# Mutating a minibinder against a Dubosiella substrate-binding protein

The target is a substrate-binding domain-containing protein from an uncultured Dubosiella species, and the sequence used may be just one domain of it.

Target sequence: MQHDTETISVDNDNFSAAYDACKYLIEHGHKQIGYIGLDSSLAFSARRKQGYQMALLEHDLALTAGHCMEFDPTDEQKVQALHDMLTQKNRPTALLVVDDLLALAINQLCRQFGLHVPEDVSIVSFNNSVFAKLSIPSLTSVDIHARQLGIEAALQAINHLETPDLTPSKVIVPYSLVERDSVKTL

Starting minibinder, 65 residues: MSEDEEKMEKELLKLLKKLLKKLKKTKDKKERLKYRDEIFKVVAIYEYFFDEEKLVEVVKEFINN

Computed backbone of the complex, before any changes:
Amino acid sequence: MQHDTETISVDNDNFSAAYDACKYLIEHGHKQIGYIGLDSSLAFSARRKQGYQMALLEHDLALTAGHCMEFDPTDEQKVQALHDMLTQKNRPTALLVVDDLLALAINQLCRQFGLHVPEDVSIVSFNNSVFAKLSIPSLTSVDIHARQLGIEAALQAINHLETPDLTPSKVIVPYSLVERDSVKTL
Amino acid sequence: MSEDEEKMEKELLKLLKKLLKKLKKTKDKKERLKYRDEIFKVVAIYEYFFDEEKLVEVVKEFINN
């Protein structure tokens, strides 16, 4: 029975994954790139935002406060804020979106705004799930290798129960970017 | 496919449909985050065990509604 407060963790390198995804957009000519996340209390969302920010800084691009937001498509104020972000004079031409479900919702909202992906707004998302494959256009997405994460988390939990004296370990599962049709080269 | 695998596939698709409906209807921020997490987990489990053909049908219905 586990009595200690130490946490076993298996995760992606969320900082590096977001850094590389943002760099991909920069390499495709985008200079005004937004980040659309979930609640910042979620560690992965915060780490991905940090990677995005570092990519901009290292490529001498400005950090614009109005290009980042926490988004919920059921919140009318957030939907209006997204519309304002994407239609303002200094709008981002590309968005790094925290996951495929959110990106799917944003793509649908863009059509309602009269904007088209990738022609008006490019999108890169995370998870590389069935949602990314079936979006129209299909989404360029970071593959977080969810199957491998699940297997490794189970193995770490079993190891901890069988040998609780061991120092807790942190395992980083690799990621990869899967190119599809949601990014325009400028 | 065995009878047990067939039952598991049906239960995963049923659960996914339920979670997607809840995600569309629920306004509570914490519940939405929970459903999103569960959806990605169910999809990952399904893709590990089964071919994606029926999963694609469920997801297309969600996208188009």

The site centres on a hydrophobic patch formed by target L101, L104, V130, F131 and L134, which the binder covers mainly with helices 2 and 3. Helix 2 also reaches target L38 and L42 and the acidic D72 and D99, while helix 3 pairs with target K133.

Every structure and effect described here is a computational prediction, not a measurement. Each round mutates the baseline, meaning the best design so far.

## 1. V56L

Binder V56, in helix 3, rests against target L134. The binder with V56L is predicted to be a weaker hit than the baseline.

The leucine reaches target V130 as well as L134, and contacts shift elsewhere, with binder F40 leaving target S129. The extra bulk may nudge the helices out of position. Valine stays.

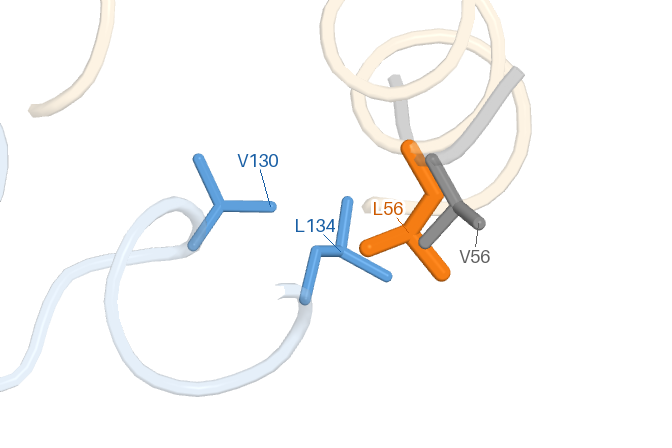
V56L beside target V130 and L134, with the old side chain in gray, the new one in orange and target residues in blue. Dashes in these pictures mark polar contacts in a single prediction; the text counts only contacts that most of the models share.

## 2. F40N and F49H

Both positions lie in helix 2. F40 touches target D99, L101, N127, S129 and F131, whereas F49 has no lasting contact. If F40N and F49H are introduced together, predicted binding improves.

N40 hydrogen-bonds to target D99, and H49 remains unengaged. Binder R32 gains packing against target D72 and a hydrogen bond to T74, and binder E47 bonds to the backbone of target V130. A small amide plausibly suits the aspartate better than a ring does, though neither mutation can be credited alone. Both are carried forward.

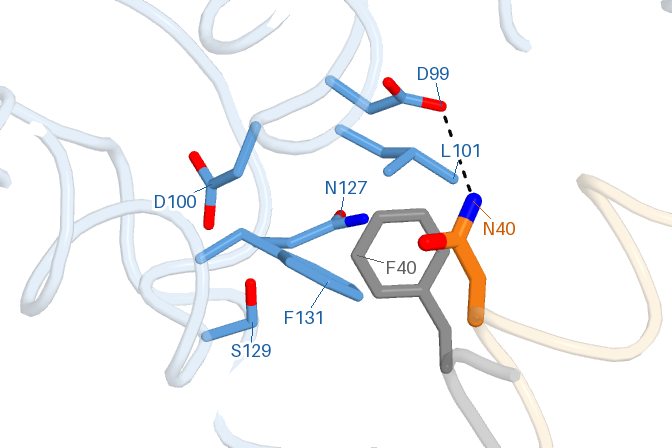
F40N among target D99, L101, N127, S129 and F131.

## 3. F62L

In helix 3, F62 lies against target L101. Compared with the baseline, F62L is predicted to reduce affinity sharply.

Leucine finds no stable partner, and binder V59 loses target V130. The position probably needs the reach of an aromatic ring, and the mutation is dropped.

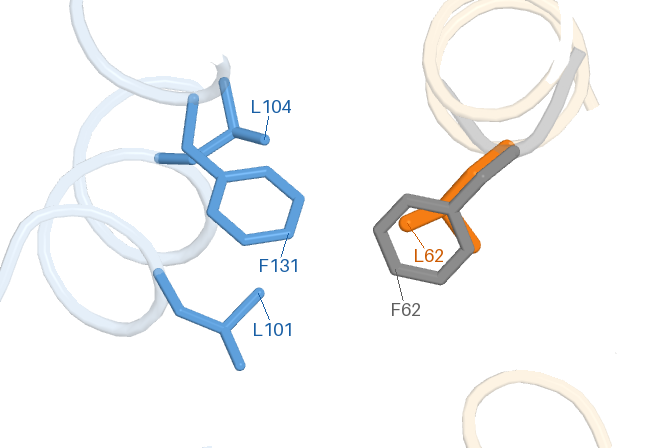
F62L near target L101, L104 and F131.

## 4. R32Q

R32, in helix 2, sits against target D72 and T74, making a salt bridge to the first and a hydrogen bond to the second. With R32Q, the binder is modelled as a much weaker hit.

Glutamine hydrogen-bonds to both residues, but the salt bridge is gone, as is the bond from binder N40 to target D99. Neutral hydrogen bonds apparently cannot replace the charge pair. Arginine is kept.

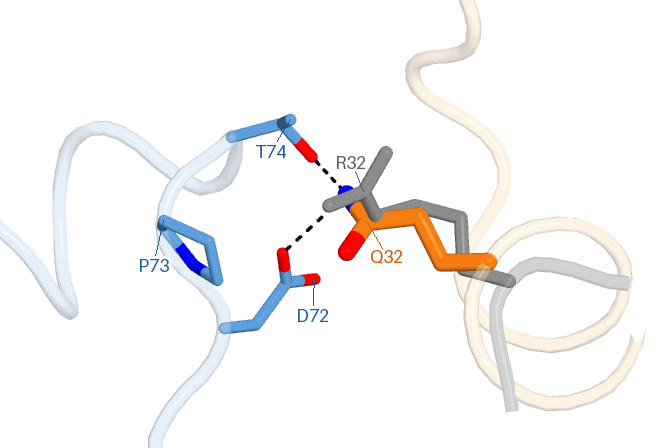
R32Q beside target D72, P73 and T74.

## 5. N40K

Binder N40 holds target D99 through a hydrogen bond. If N40K is introduced, binding is expected to weaken greatly.

The prediction gives no reliable placement, so there are no new contacts to interpret. Lysine would complement the aspartate's charge, but it may be too long and flexible for this spot. Asparagine remains.

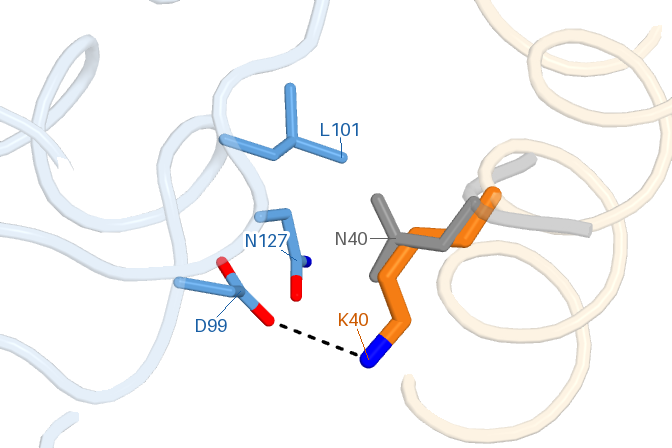
N40K with target D99, L101 and N127.

## 6. I63T

Near the end of helix 3, I63 contacts target L104 and L134. I63T is predicted to cost a great deal of affinity relative to the baseline.

Threonine keeps target L104 and makes a backbone hydrogen bond with Q108, but loses L134. A smaller, more polar side chain likely covers these leucines poorly. The baseline is unchanged.

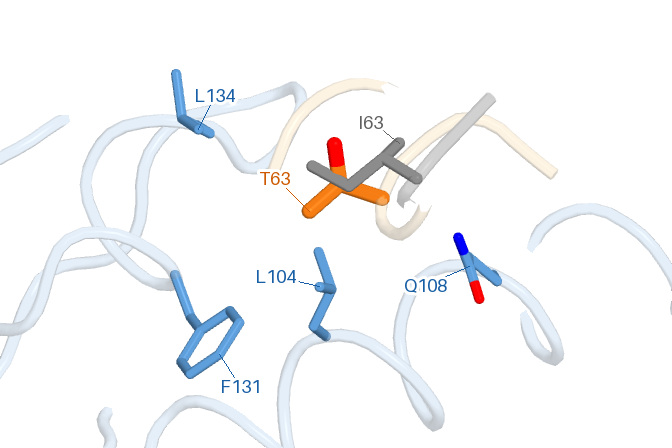
I63T among target L104, Q108, F131 and L134.

## 7. D37L

D37, in helix 2, has no persistent contact with the target. The binder with D37L comes out as a stronger predicted hit.

Leucine settles against target L42 and F44, and binder R36 picks up target P73. Replacing an unpaired carboxylate with a hydrocarbon probably extends the buried hydrophobic surface. D37L joins the baseline.

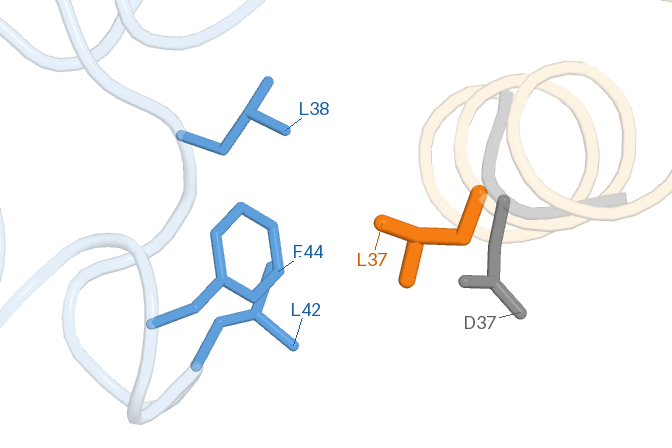
D37L near target L38, L42 and F44.

## 8. I63A

Binder I63 still spans target L104 and L134. If it is trimmed to alanine, computed binding weakens severely.

Alanine holds neither leucine. Together with the threonine result, this suggests that the end of helix 3 needs substantial nonpolar bulk. Isoleucine stays.

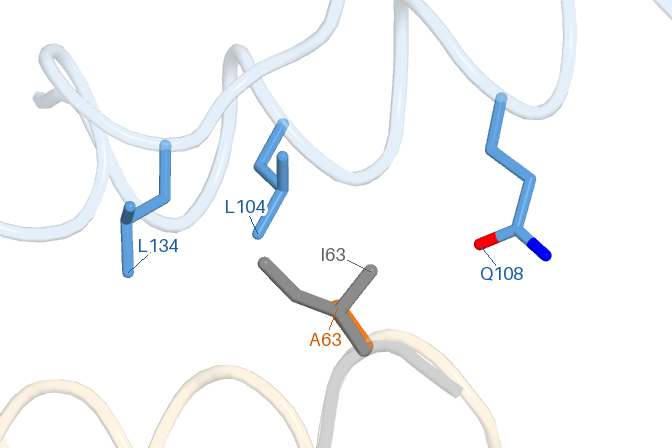
I63A with target L104, Q108 and L134.

## 9. K41E

K41, in helix 2, has no regular partner on the target. The charge reversal K41E is predicted to leave affinity about where it is.

Glutamate finds no partner either, which is probably why the sign of the charge matters little here. The baseline keeps its lysine.

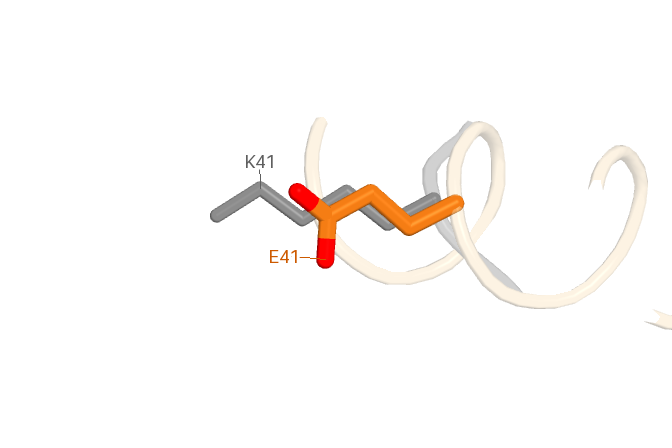
K41E on the binder, with no target residue close enough to be drawn.

## 10. R36E

In the current baseline, R36 of helix 2 lies across target L38, P73 and L101. The R36E binder is predicted to be a weaker hit.

Glutamate still touches target L38 and L101, but brings a negative charge close to D99. A salt bridge between binder K29 and target D75 also disappears. These electrostatic costs seem to outweigh new packing by binder L20, L23 and R32, and the mutation is set aside.

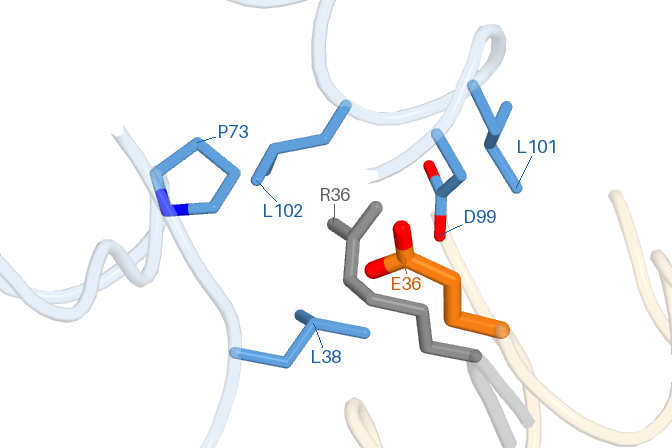
R36E among target L38, P73, D99 and L101.

## 11. I39F

From helix 2, I39 presses on target L101 and F131. If I39F is introduced, modelled binding falls steeply.

The resulting arrangement is too uncertain to read. One possibility is that a rigid ring overfills a space that isoleucine already fits. I39 is retained.

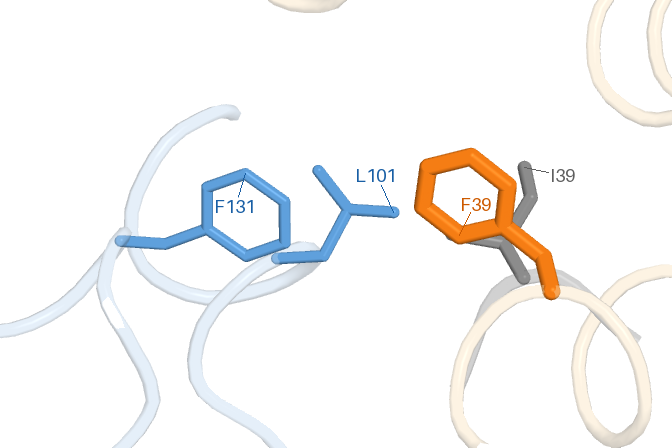
I39F beside target L101 and F131.

## 12. V59W

V59, in helix 3, nestles among target V130, F131 and L134. Against the baseline, V59W is predicted to reduce affinity drastically.

The tryptophan cannot be placed with confidence, so contacts offer no explanation. Crowding is a reasonable guess, given how much larger an indole is. Valine stays.

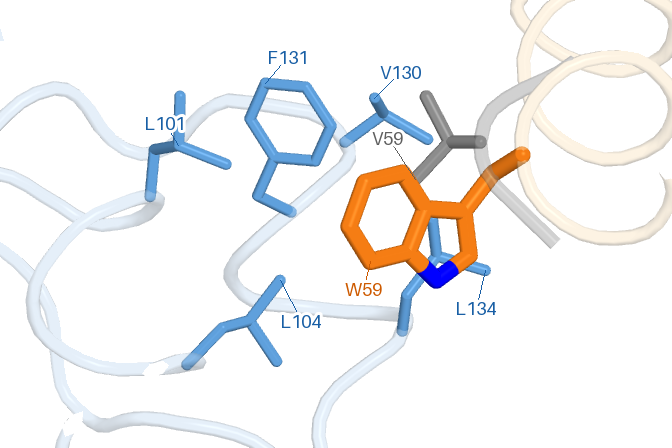
V59W with target L101, L104, V130, F131 and L134.

## 13. L37Y and A44E

In helix 2, L37 covers target L42 and F44, while binder A44 only grazes target A146. A binder carrying both L37Y and A44E is a far weaker hit in the prediction.

Tyrosine makes no sustained contact, although binder E44 now rests on target A146. Losing the leucine's packing is a likely cost, but the two effects cannot be separated. Neither mutation is kept.

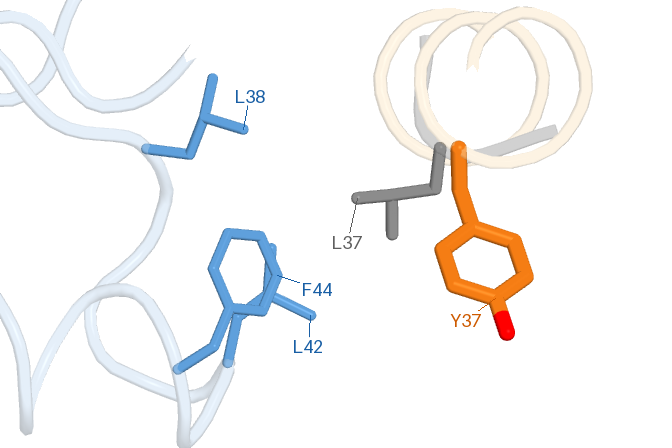
L37Y near target L38, L42 and F44.

## 14. L33A

L33, in helix 2, meets target L38 and L42. If L33A is introduced, binding is expected to become much weaker.

Alanine loses both contacts, and the salt bridge from binder K29 to target D75 goes too. A methyl group is presumably too short to hold this part of the helix down. Leucine remains.

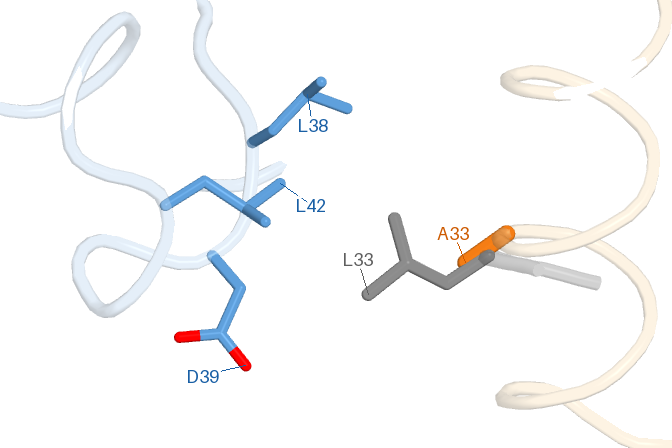
L33A beside target L38, D39 and L42.

## 15. L33F

The same binder leucine, lying against target L38 and L42, now becomes phenylalanine. L33F is predicted to lower affinity by a wide margin.

The ring keeps both partners, but binder L37 loses target F44, perhaps because the added bulk lifts the helix. With alanine also disfavored, the position seems to select for size and shape as well as hydrophobicity. The baseline stands.

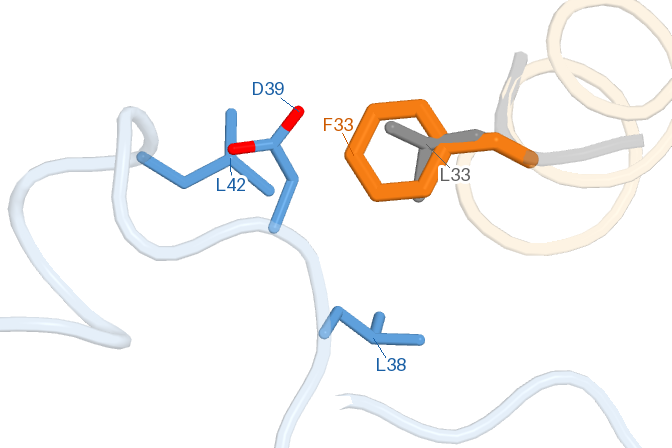
L33F beside target L38, D39 and L42.

## 16. F62W

Binder F62 leans on target L101 from helix 3. With F62W, the binder is modelled as a stronger hit than the baseline.

Tryptophan has the same partner, and binder I63 loses target L134, so the contacts alone do not explain the gain. A broader ring may cover target L101 more fully, which would also fit the poor result with leucine. F62W is carried forward.

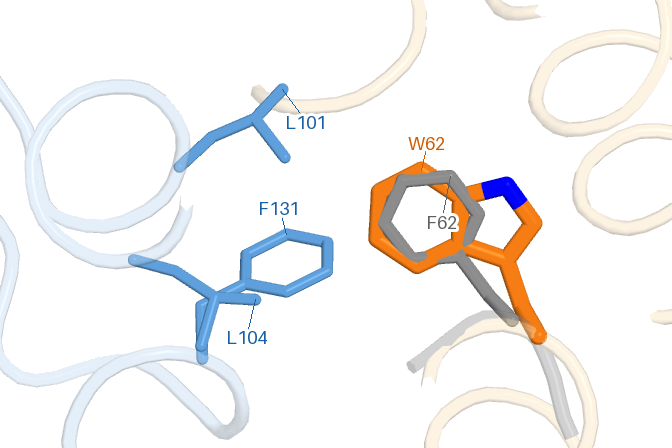
F62W near target L101, L104 and F131.

## 17. R36H

At this stage, binder R36 touches target P73 and L101. Compared with the baseline, R36H is predicted to enhance affinity.

Histidine fits against target L38, D99, L101 and L102 and hydrogen-bonds to D99. Binder R32 regains packing against target D72, while binder Y48 loses target I151. A compact polar ring seems well suited to an aspartate surrounded by leucines, offering a hydrogen bond where glutamate brings a like charge. R36H is kept.

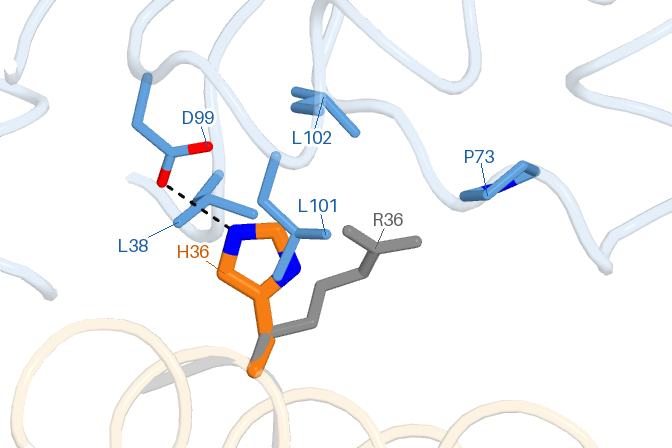
R36H among target L38, D99, L101 and L102.

## What this target wants from a binder

The best design overall carries R36H, D37L, F40N, F49H and F62W. It is predicted to bind far better than the starting design, and its interface is modelled with confidence.

Final sequence: MSEDEEKMEKELLKLLKKLLKKLKKTKDKKERLKYHLEINKVVAIYEYHFDEEKLVEVVKEWINN

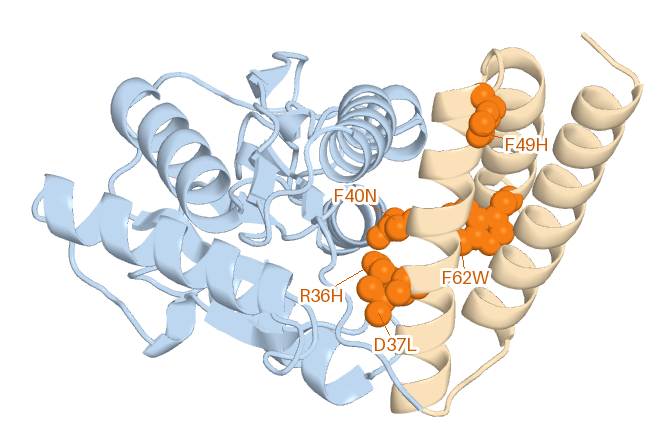
The final complex, with the target in pale blue, the binder in pale orange and the side chains that differ from the start as orange spheres.

The predictions favor closely fitted hydrophobic side chains over the target patch of L101, L104, V130, F131 and L134. On the binder, that means isoleucine at 39 and 63, valine at 56 and 59, and a large aromatic at 62. Binder leucines at 33 and 37 cover a second patch, target L38, L42 and F44.

At the target's acidic residues, the predictions favor binder R32 paired with target D72, and compact hydrogen-bonding side chains, binder H36 and N40, around target D99. The case for N40 is less direct because it arrives together with H49. Binder E47 and E52 add polar links to the backbone of target V130 and to K133, though neither is mutated here.

The changes predicted to be worth avoiding are extra bulk at binder positions 33, 39, 56 and 59, smaller side chains at 33, 62 and 63, loss of the positive charge at 32, an acid at 36 and a lysine at 40.